User: The target is globin CTT-VI from Chironomus thummi thummi.

Target sequence: AVLTTEQADLVKKTWSTVKFNEVDILYAVFKAYPDIMAKFPQFAGKDLDSIKDSAAFATHATRIVSFLSEVISLAGSDANIPAIQNLAKELATSHKPRGVSKDQFTEFRTALFTYLKAHINFDGPTETAWTLALDTTYAMLFSAMDS

Starting binder sequence: MTLFEQDLKELDKIIKEYIKEIKKAKPEEIAFIKRLYLYKVNELFMLAPDEEDDYGMKKIKKVIKKTDR

Backbone model:
């Protein structure tokens, strides 16, 4: 069904090796998908390389990665599913009115996965665990978007 | 309704939910509930202008401080 304890531990362990690279992660996302960057009022229309060292960029990168870290921390326990669904509902509620589509959420996922593959030594079990984690959480998110 | 007005309505809803949840929380759940609701407000204002984000984060932090002993 959902992630096994072993799969959740793999996700948490590997995430811990990259989660402090907040600016680099957000940079990779915006570089790959400028239409995501365009949704942020602070960054829309600006040159990515000119802003990547700014305090505003670091602040947003920290906020995004901290949110991801919180969701990941909840993985592997059925008792935490309501909390994950609660966060997914809030994400949908705040992002849909701003025109963020399922396709753009998928772009974010794709950019994140590409970053992980480049910065974690992904063996088969690790890739399987991350794929399942992203599939599971995105199903919750997309269900909330459809509500 | 403007996006800002929508955000303020959702913020009010989040605050009401927080107050309800923190009142019934067991001692071991308090830190988790505080963190969860900070993240909910953080997400609500993630794509909002800085002024709205500052307002929202200050408000939830003040509510958390005021309602916890």
């Amino acid at each position: 069904a959902v992630l096994t304890t072993e799969q959740a531990d793999l996700v948490k362990k590997t995430w811990s090796t990259v989660k402090f690279n907040e600016v680099d992660i957000l940079y990779a996302v915006f570089k790959a998908y400028p239409d995501i960057m365009a949704k942020f009022p602070q960054f829309a229309g600006k040159d990515l390389d000119s802003i990547k060292d700014s305090a505003a960029f670091a602040t947003h990168a920290t906020r995004i990665v901290s949110f991801l870290s919180e969701v990941i921390s909840l993985a592997g326990s059925d008792a935490n599913i309501p909390a994950i669904q609660n966060l997914a509902k809030e994400l949908a509620t705040s992002h849909k009115p701003r025109g963020v589509s399922k396709d753009q959420f998928t772009e974010f996922r794709t950019a994140l996965f590409t970053y992980l593959k480049a910065h974690i030594n992904f063996d088969g079990p690790t890739e399987t665990a991350w794929t399942l984690a992203l599939d599971t959480t995105y199903a919750m998110l997309f269900s909330a978007m459809d509500s | 309704m403007t996006l800002f007005e929508q955000d303020l309505k959702e913020l009010d809803k989040i605050i009401k939910e927080y107050i309800k949840e923190i009142k019934k929380a067991k001692p071991e759940e308090i830190a988790f509930i505080k963190r969860l609701y900070l993240y909910k407000v953080n997400e609500l204002f993630m794509l909002a202008p800085d002024e709205e984000d500052d307002y929202g984060m200050k408000k939830i932090k003040k509510v958390i401080k005021k309602t916890d002993r």

Every structure and effect on binding discussed here comes from computation rather than experiment.

What does the binder mutation Ala48Ile do?

Model: Ala48, in a loop, hydrogen-bonds through its backbone to target Gln42. Computed binding goes down sharply with isoleucine. The variant has no reliable pose, so it is only an inference that a bulky, branched side chain fits this loop poorly.

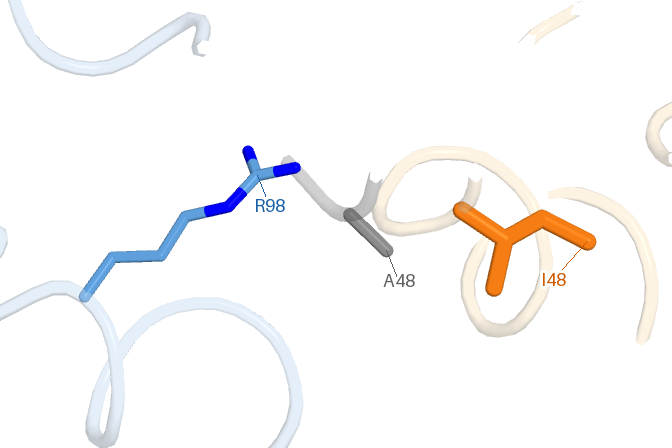
Ala48Ile near target Arg98, with the old side chain gray, the new one orange and target residues blue. Throughout, dashed lines are the polar contacts of just the one model drawn; a bond that most other predictions lack is treated as absent in the text.

User: What about Tyr39Lys, in helix 2?

Model: Tyr39 lies against target Ser66, Phe67 and Glu70, and hydrogen-bonds to the Ser66 backbone. The predicted effect is strongly negative. Lysine forms a salt bridge with Glu70 but loses Phe67 and the hydrogen bond. A charge may suit this partly nonpolar spot badly.

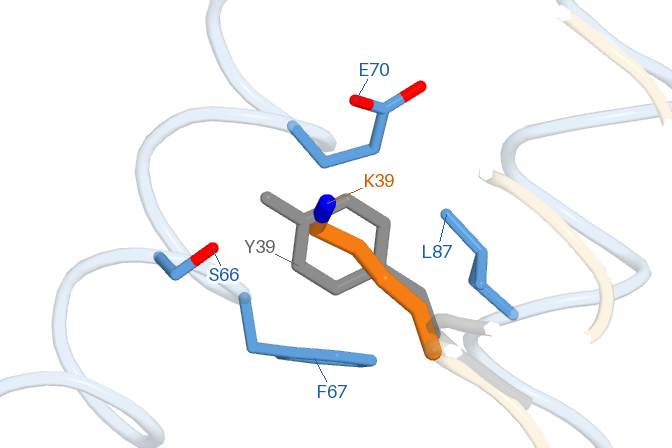
Tyr39Lys with target Ser66, Phe67 and Glu70.

User: And Arg35Tyr with Pro49Ser?

Model: Arg35, in helix 2, forms a salt bridge with target Glu70, while loop residue Pro49 grazes target Pro41 and Gln42. The pair is predicted to weaken binding greatly. No dependable pose emerges, and either mutation could be responsible.

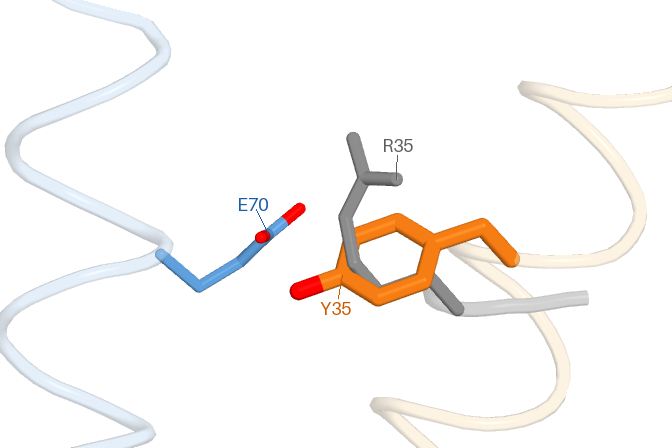
Arg35Tyr overlaid on the parent's pose, beside target Glu70.

User: How about Phe45Gln with Pro49Ile?

Model: Phe45, ending helix 2, only brushes target Arg63, and Pro49 is similarly peripheral. Computed binding falls steeply. The binder cannot be placed with confidence, and those light contacts do not explain the loss.

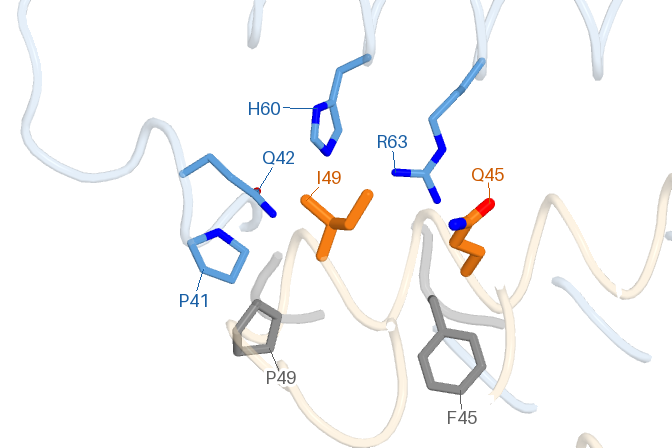
Phe45Gln and Pro49Ile overlaid on the parent's pose, with target Pro41, Gln42 and Arg63.

User: What do Glu10Arg and Tyr39Leu do together?

Model: Glu10, in helix 1, touches target Thr93 and the like-charged Glu90; Tyr39 meets target Ser66, Phe67 and Glu70. Predicted binding is essentially unchanged, so neither mutation is kept. Arg10 retains Thr93 and Leu39 retains Phe67 and Glu70, while packing is lost elsewhere. Gains and losses may cancel.

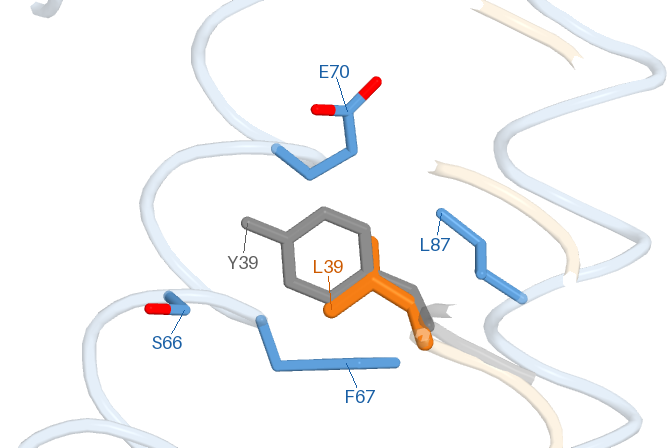
Tyr39Leu with target Ser66, Phe67 and Glu70.

User: And Arg35Asn with Glu43Arg?

Model: Arg35 pairs with target Glu70. Glu43, also in helix 2, rests on target Phe67 and hydrogen-bonds through its backbone to Ser94. The predicted effect is heavily negative. Asn35 makes no lasting contact, and Arg43 loses the Ser94 bond. Its new salt bridges to target Glu70 and Glu90 apparently cannot compensate.

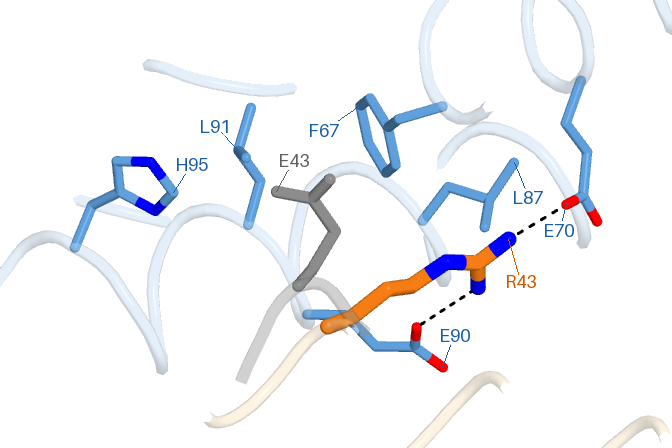
Glu43Arg with target Phe67, Glu70 and Glu90.

User: What happens with Leu47Thr?

Model: This loop leucine nestles among target Lys39, Phe40, His95 and Arg98, its backbone hydrogen-bonded to Arg98. Computed binding goes far down. No trustworthy pose remains; threonine is probably too short and polar to fill the site.

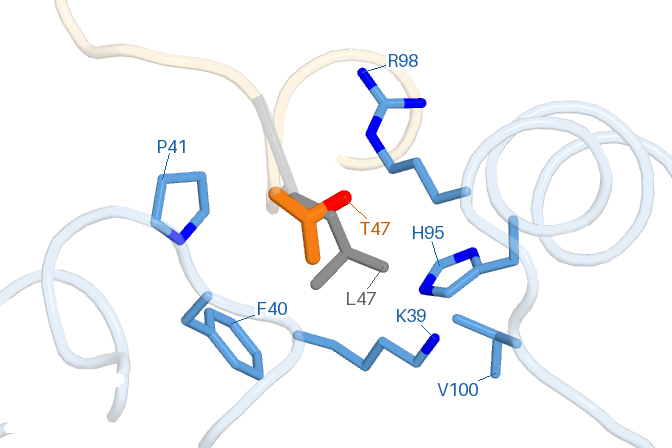
Leu47Thr with target Lys39, Phe40, His95 and Arg98.

User: And Pro49Ile alone?

Model: Pro49 just reaches target Pro41 and Gln42. Replacing it is predicted to weaken binding severely, leaving no reliable pose even with Phe45 intact. Every variant lacking this proline fares similarly, suggesting that its rigid ring shapes the loop.

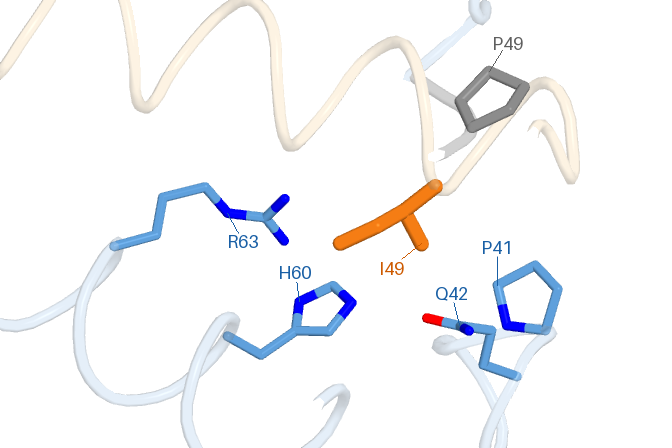
Pro49Ile with target Pro41 and Gln42.

User: What does Glu43Gln do?

Model: Glu43 contacts target Phe67 and Ser94. The predicted effect is strongly negative. Glutamine gives up both for a hydrogen bond to the backbone of target Arg63, and binder Glu10 and Ile14 lose target Glu90. The amide may favor a shifted fit.

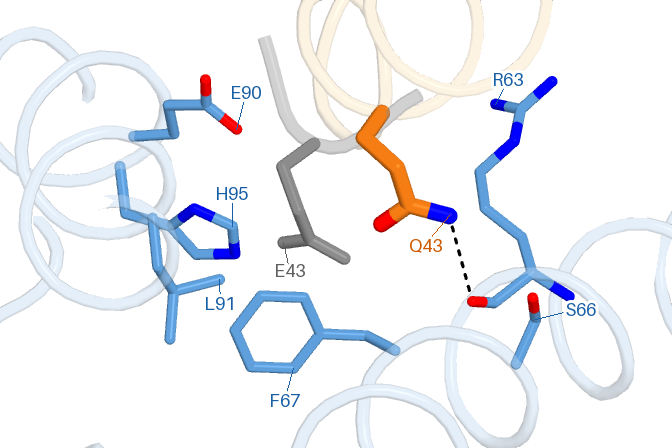
Glu43Gln with target Arg63, Phe67 and Glu90.

User: How about Asp50Ile, in helix 3?

Model: Asp50 touches and hydrogen-bonds to target Gln42. Computed binding goes down. Isoleucine still touches Gln42, but that bond disappears, as does the one from binder Ala48, so a polar side chain seems preferable.

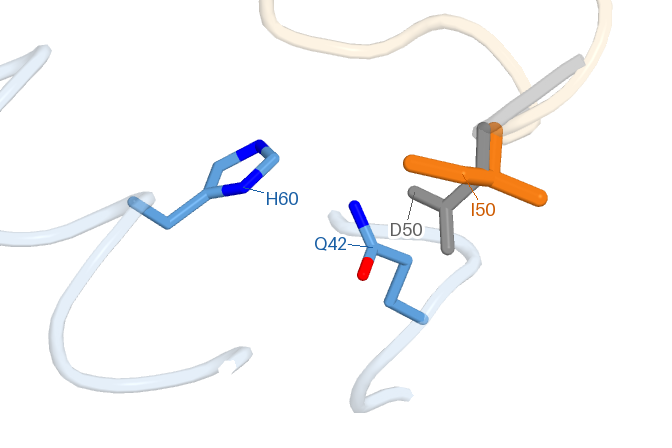
Asp50Ile with target Gln42 and His60.

User: And Tyr39Ala?

Model: Tyr39 spans target Ser66, Phe67 and Glu70. Alanine is predicted to strengthen binding, and this variant becomes the parent sequence. Ala39 touches only Glu70, while binder Asn42 and Phe45 gain hydrogen bonds with target Arg63. A small side chain may let helix 2 settle better than tyrosine, lysine or leucine allows.

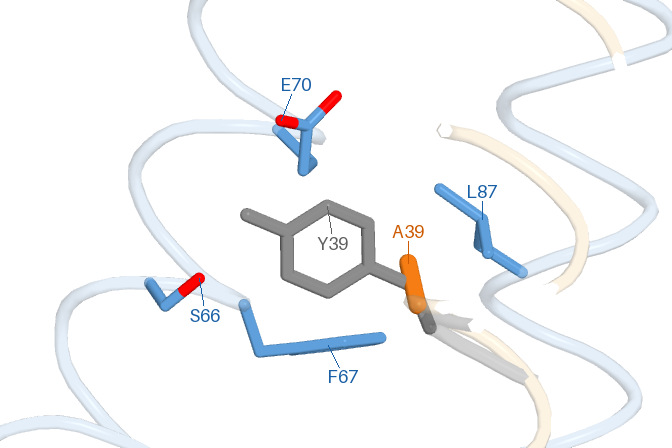
Tyr39Ala with target Ser66, Phe67 and Glu70.

User: What about Asp53Tyr?

Model: Asp53, in helix 3, leans on target Arg63 and forms a salt bridge with it. The predicted effect is positive, so Tyr53 joins Ala39 in the parent sequence. Tyrosine lies against Arg63, while binder Asp50 gains a salt bridge to that arginine and a hydrogen bond to target His60. These plausibly outweigh the Arg63 hydrogen bonds lost by binder Asn42 and Phe45.

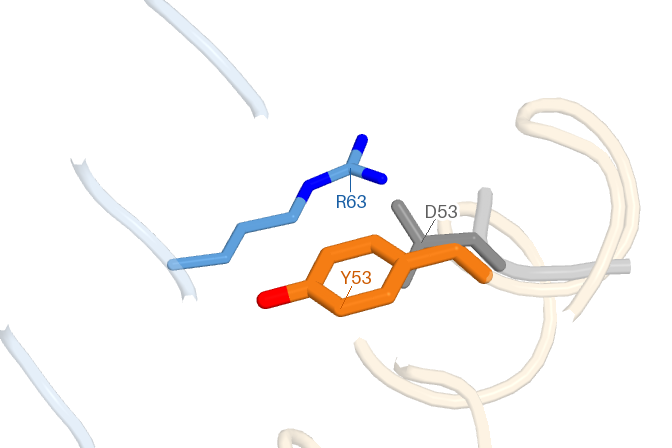
Asp53Tyr with target Arg63.

User: And Asp7Lys with Ile14Thr, both in helix 1?

Model: Asp7 forms a salt bridge with target Arg98, and Ile14 touches target Glu90. Computed binding drops sharply, and the pair is left behind. Lys7 merely grazes target Ser94, and Thr14 has no stable contact. Reversing the charge near Arg98 is a likely cost, though neither mutation is isolated.

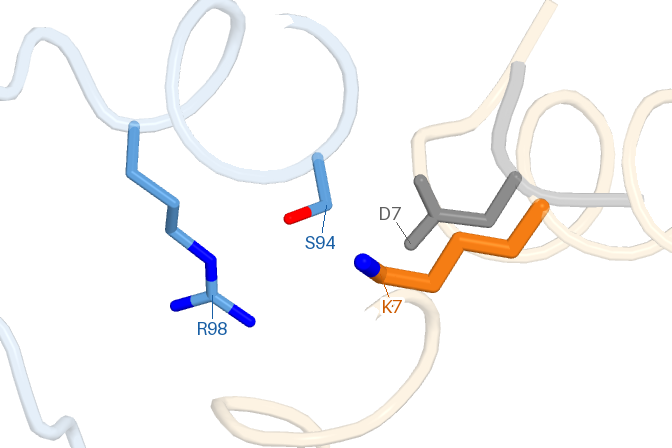
Asp7Lys with target Ser94 and Arg98.

User: What does Leu44Met do?

Model: Leu44, in helix 2, touches target Glu90. The predicted effect is neutral, and leucine stays. Methionine keeps that contact amid changes nearby, as seems reasonable for a similarly sized nonpolar residue.

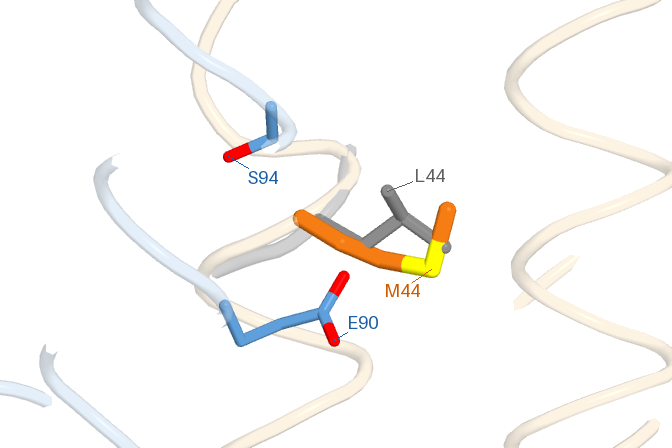
Leu44Met with target Glu90 and Ser94.

User: How about Glu43Ile with Lys59Ile?

Model: In the current parent sequence, Glu43 touches target Phe67, Glu90 and Leu91, and hydrogen-bonds to Ser94 and His95. Lys59, in helix 3, has no persistent target contact. Computed binding goes up, and both mutations are carried forward. Ile43 keeps the packing and its backbone bond to Ser94, and now rests against His95. A nonpolar side chain probably suits this largely hydrophobic patch. Ile59 stays off the interface, but its contribution cannot be excluded.

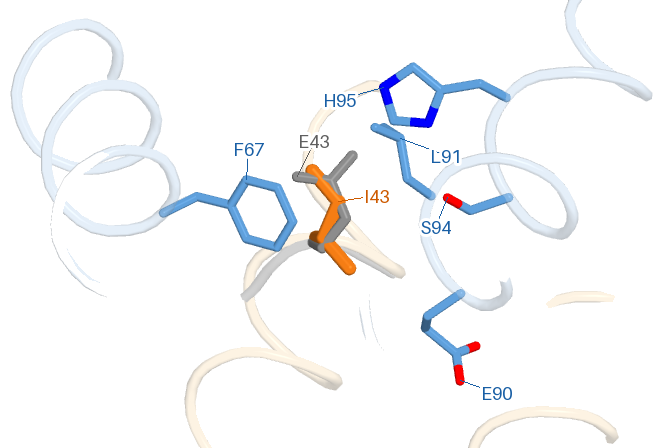
Glu43Ile with target Phe67, Leu91 and His95.

User: And Lys40Trp?

Model: Lys40, in helix 2, hydrogen-bonds to target Asn86 and forms a salt bridge with Glu90. Predicted binding holds about level, so lysine remains. Tryptophan touches both, adds target Leu87 and hydrogen-bonds to Glu90, perhaps offsetting the lost charge pair.

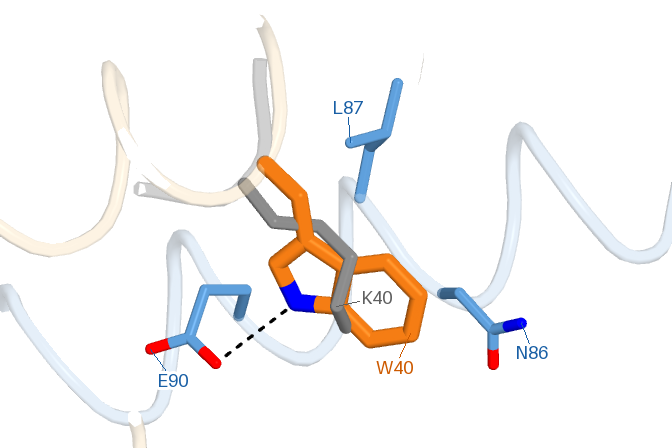
Lys40Trp with target Asn86, Leu87 and Glu90.

User: What about Lys40Leu?

Model: Lys40 again starts against target Asn86 and Glu90. Computed binding hardly moves, and the parent sequence stands. Leucine touches both and target Leu87 without polar bonds, suggesting that packing can substitute for them here.

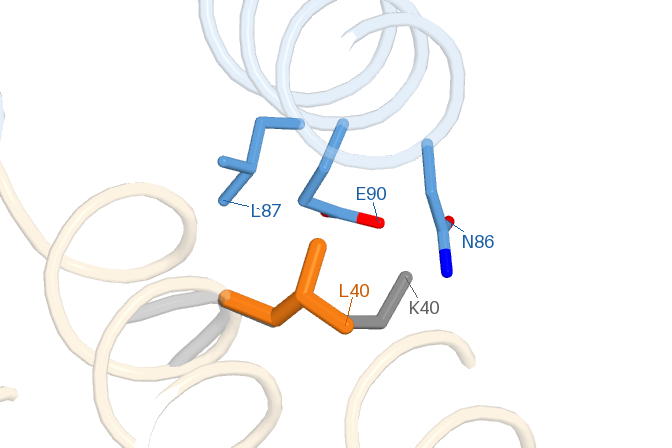
Lys40Leu with target Asn86, Leu87 and Glu90.

User: Which design comes out best overall?

Model: The variant carrying Tyr39Ala, Glu43Ile, Asp53Tyr and Lys59Ile. Its interface is confidently modelled, and its predicted binding is far stronger than that of the starting binder.

Final sequence: MTLFEQDLKELDKIIKEYIKEIKKAKPEEIAFIKRLYLAKVNILFMLAPDEEYDYGMKIIKKVIKKTDR

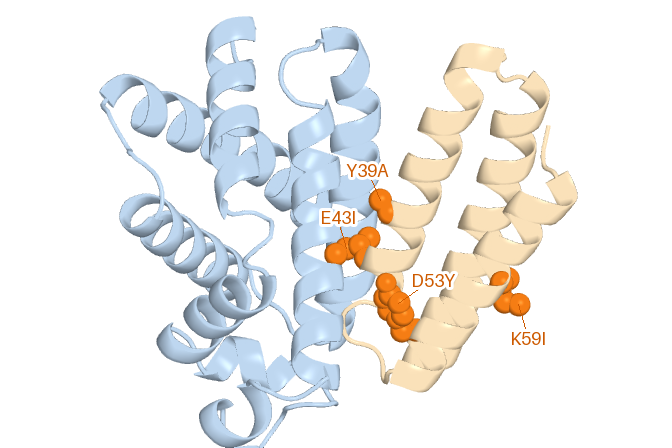
The final complex, with the target pale blue, the binder pale orange and side chains that differ from the start as orange spheres.

User: What does this target want from a binder?

Model: The predictions favor a nonpolar center: binder Leu47 against target Phe40 and His95, and probably Ile43 against target Phe67 and Leu91. They favor a small residue at binder position 39, with Ala48 and Pro49 preserved in the loop. Around that center, the favored design sets Tyr53 against target Arg63 and uses Asp50 for polar bonds to target Gln42, His60 and Arg63. It also pairs Asp7 with target Arg98 and Arg35 with target Glu70, although the evidence for those salt bridges comes from double mutations. Binder position 40 tolerates tryptophan or leucine, and position 44 methionine.

On the binder, the predictions argue against lysine at 39, glutamine and possibly arginine at 43, threonine at 47, and isoleucine at 48, 49 or 50. They favor fit over simply adding salt bridges, since variants that gain one can still lose much of their computed binding.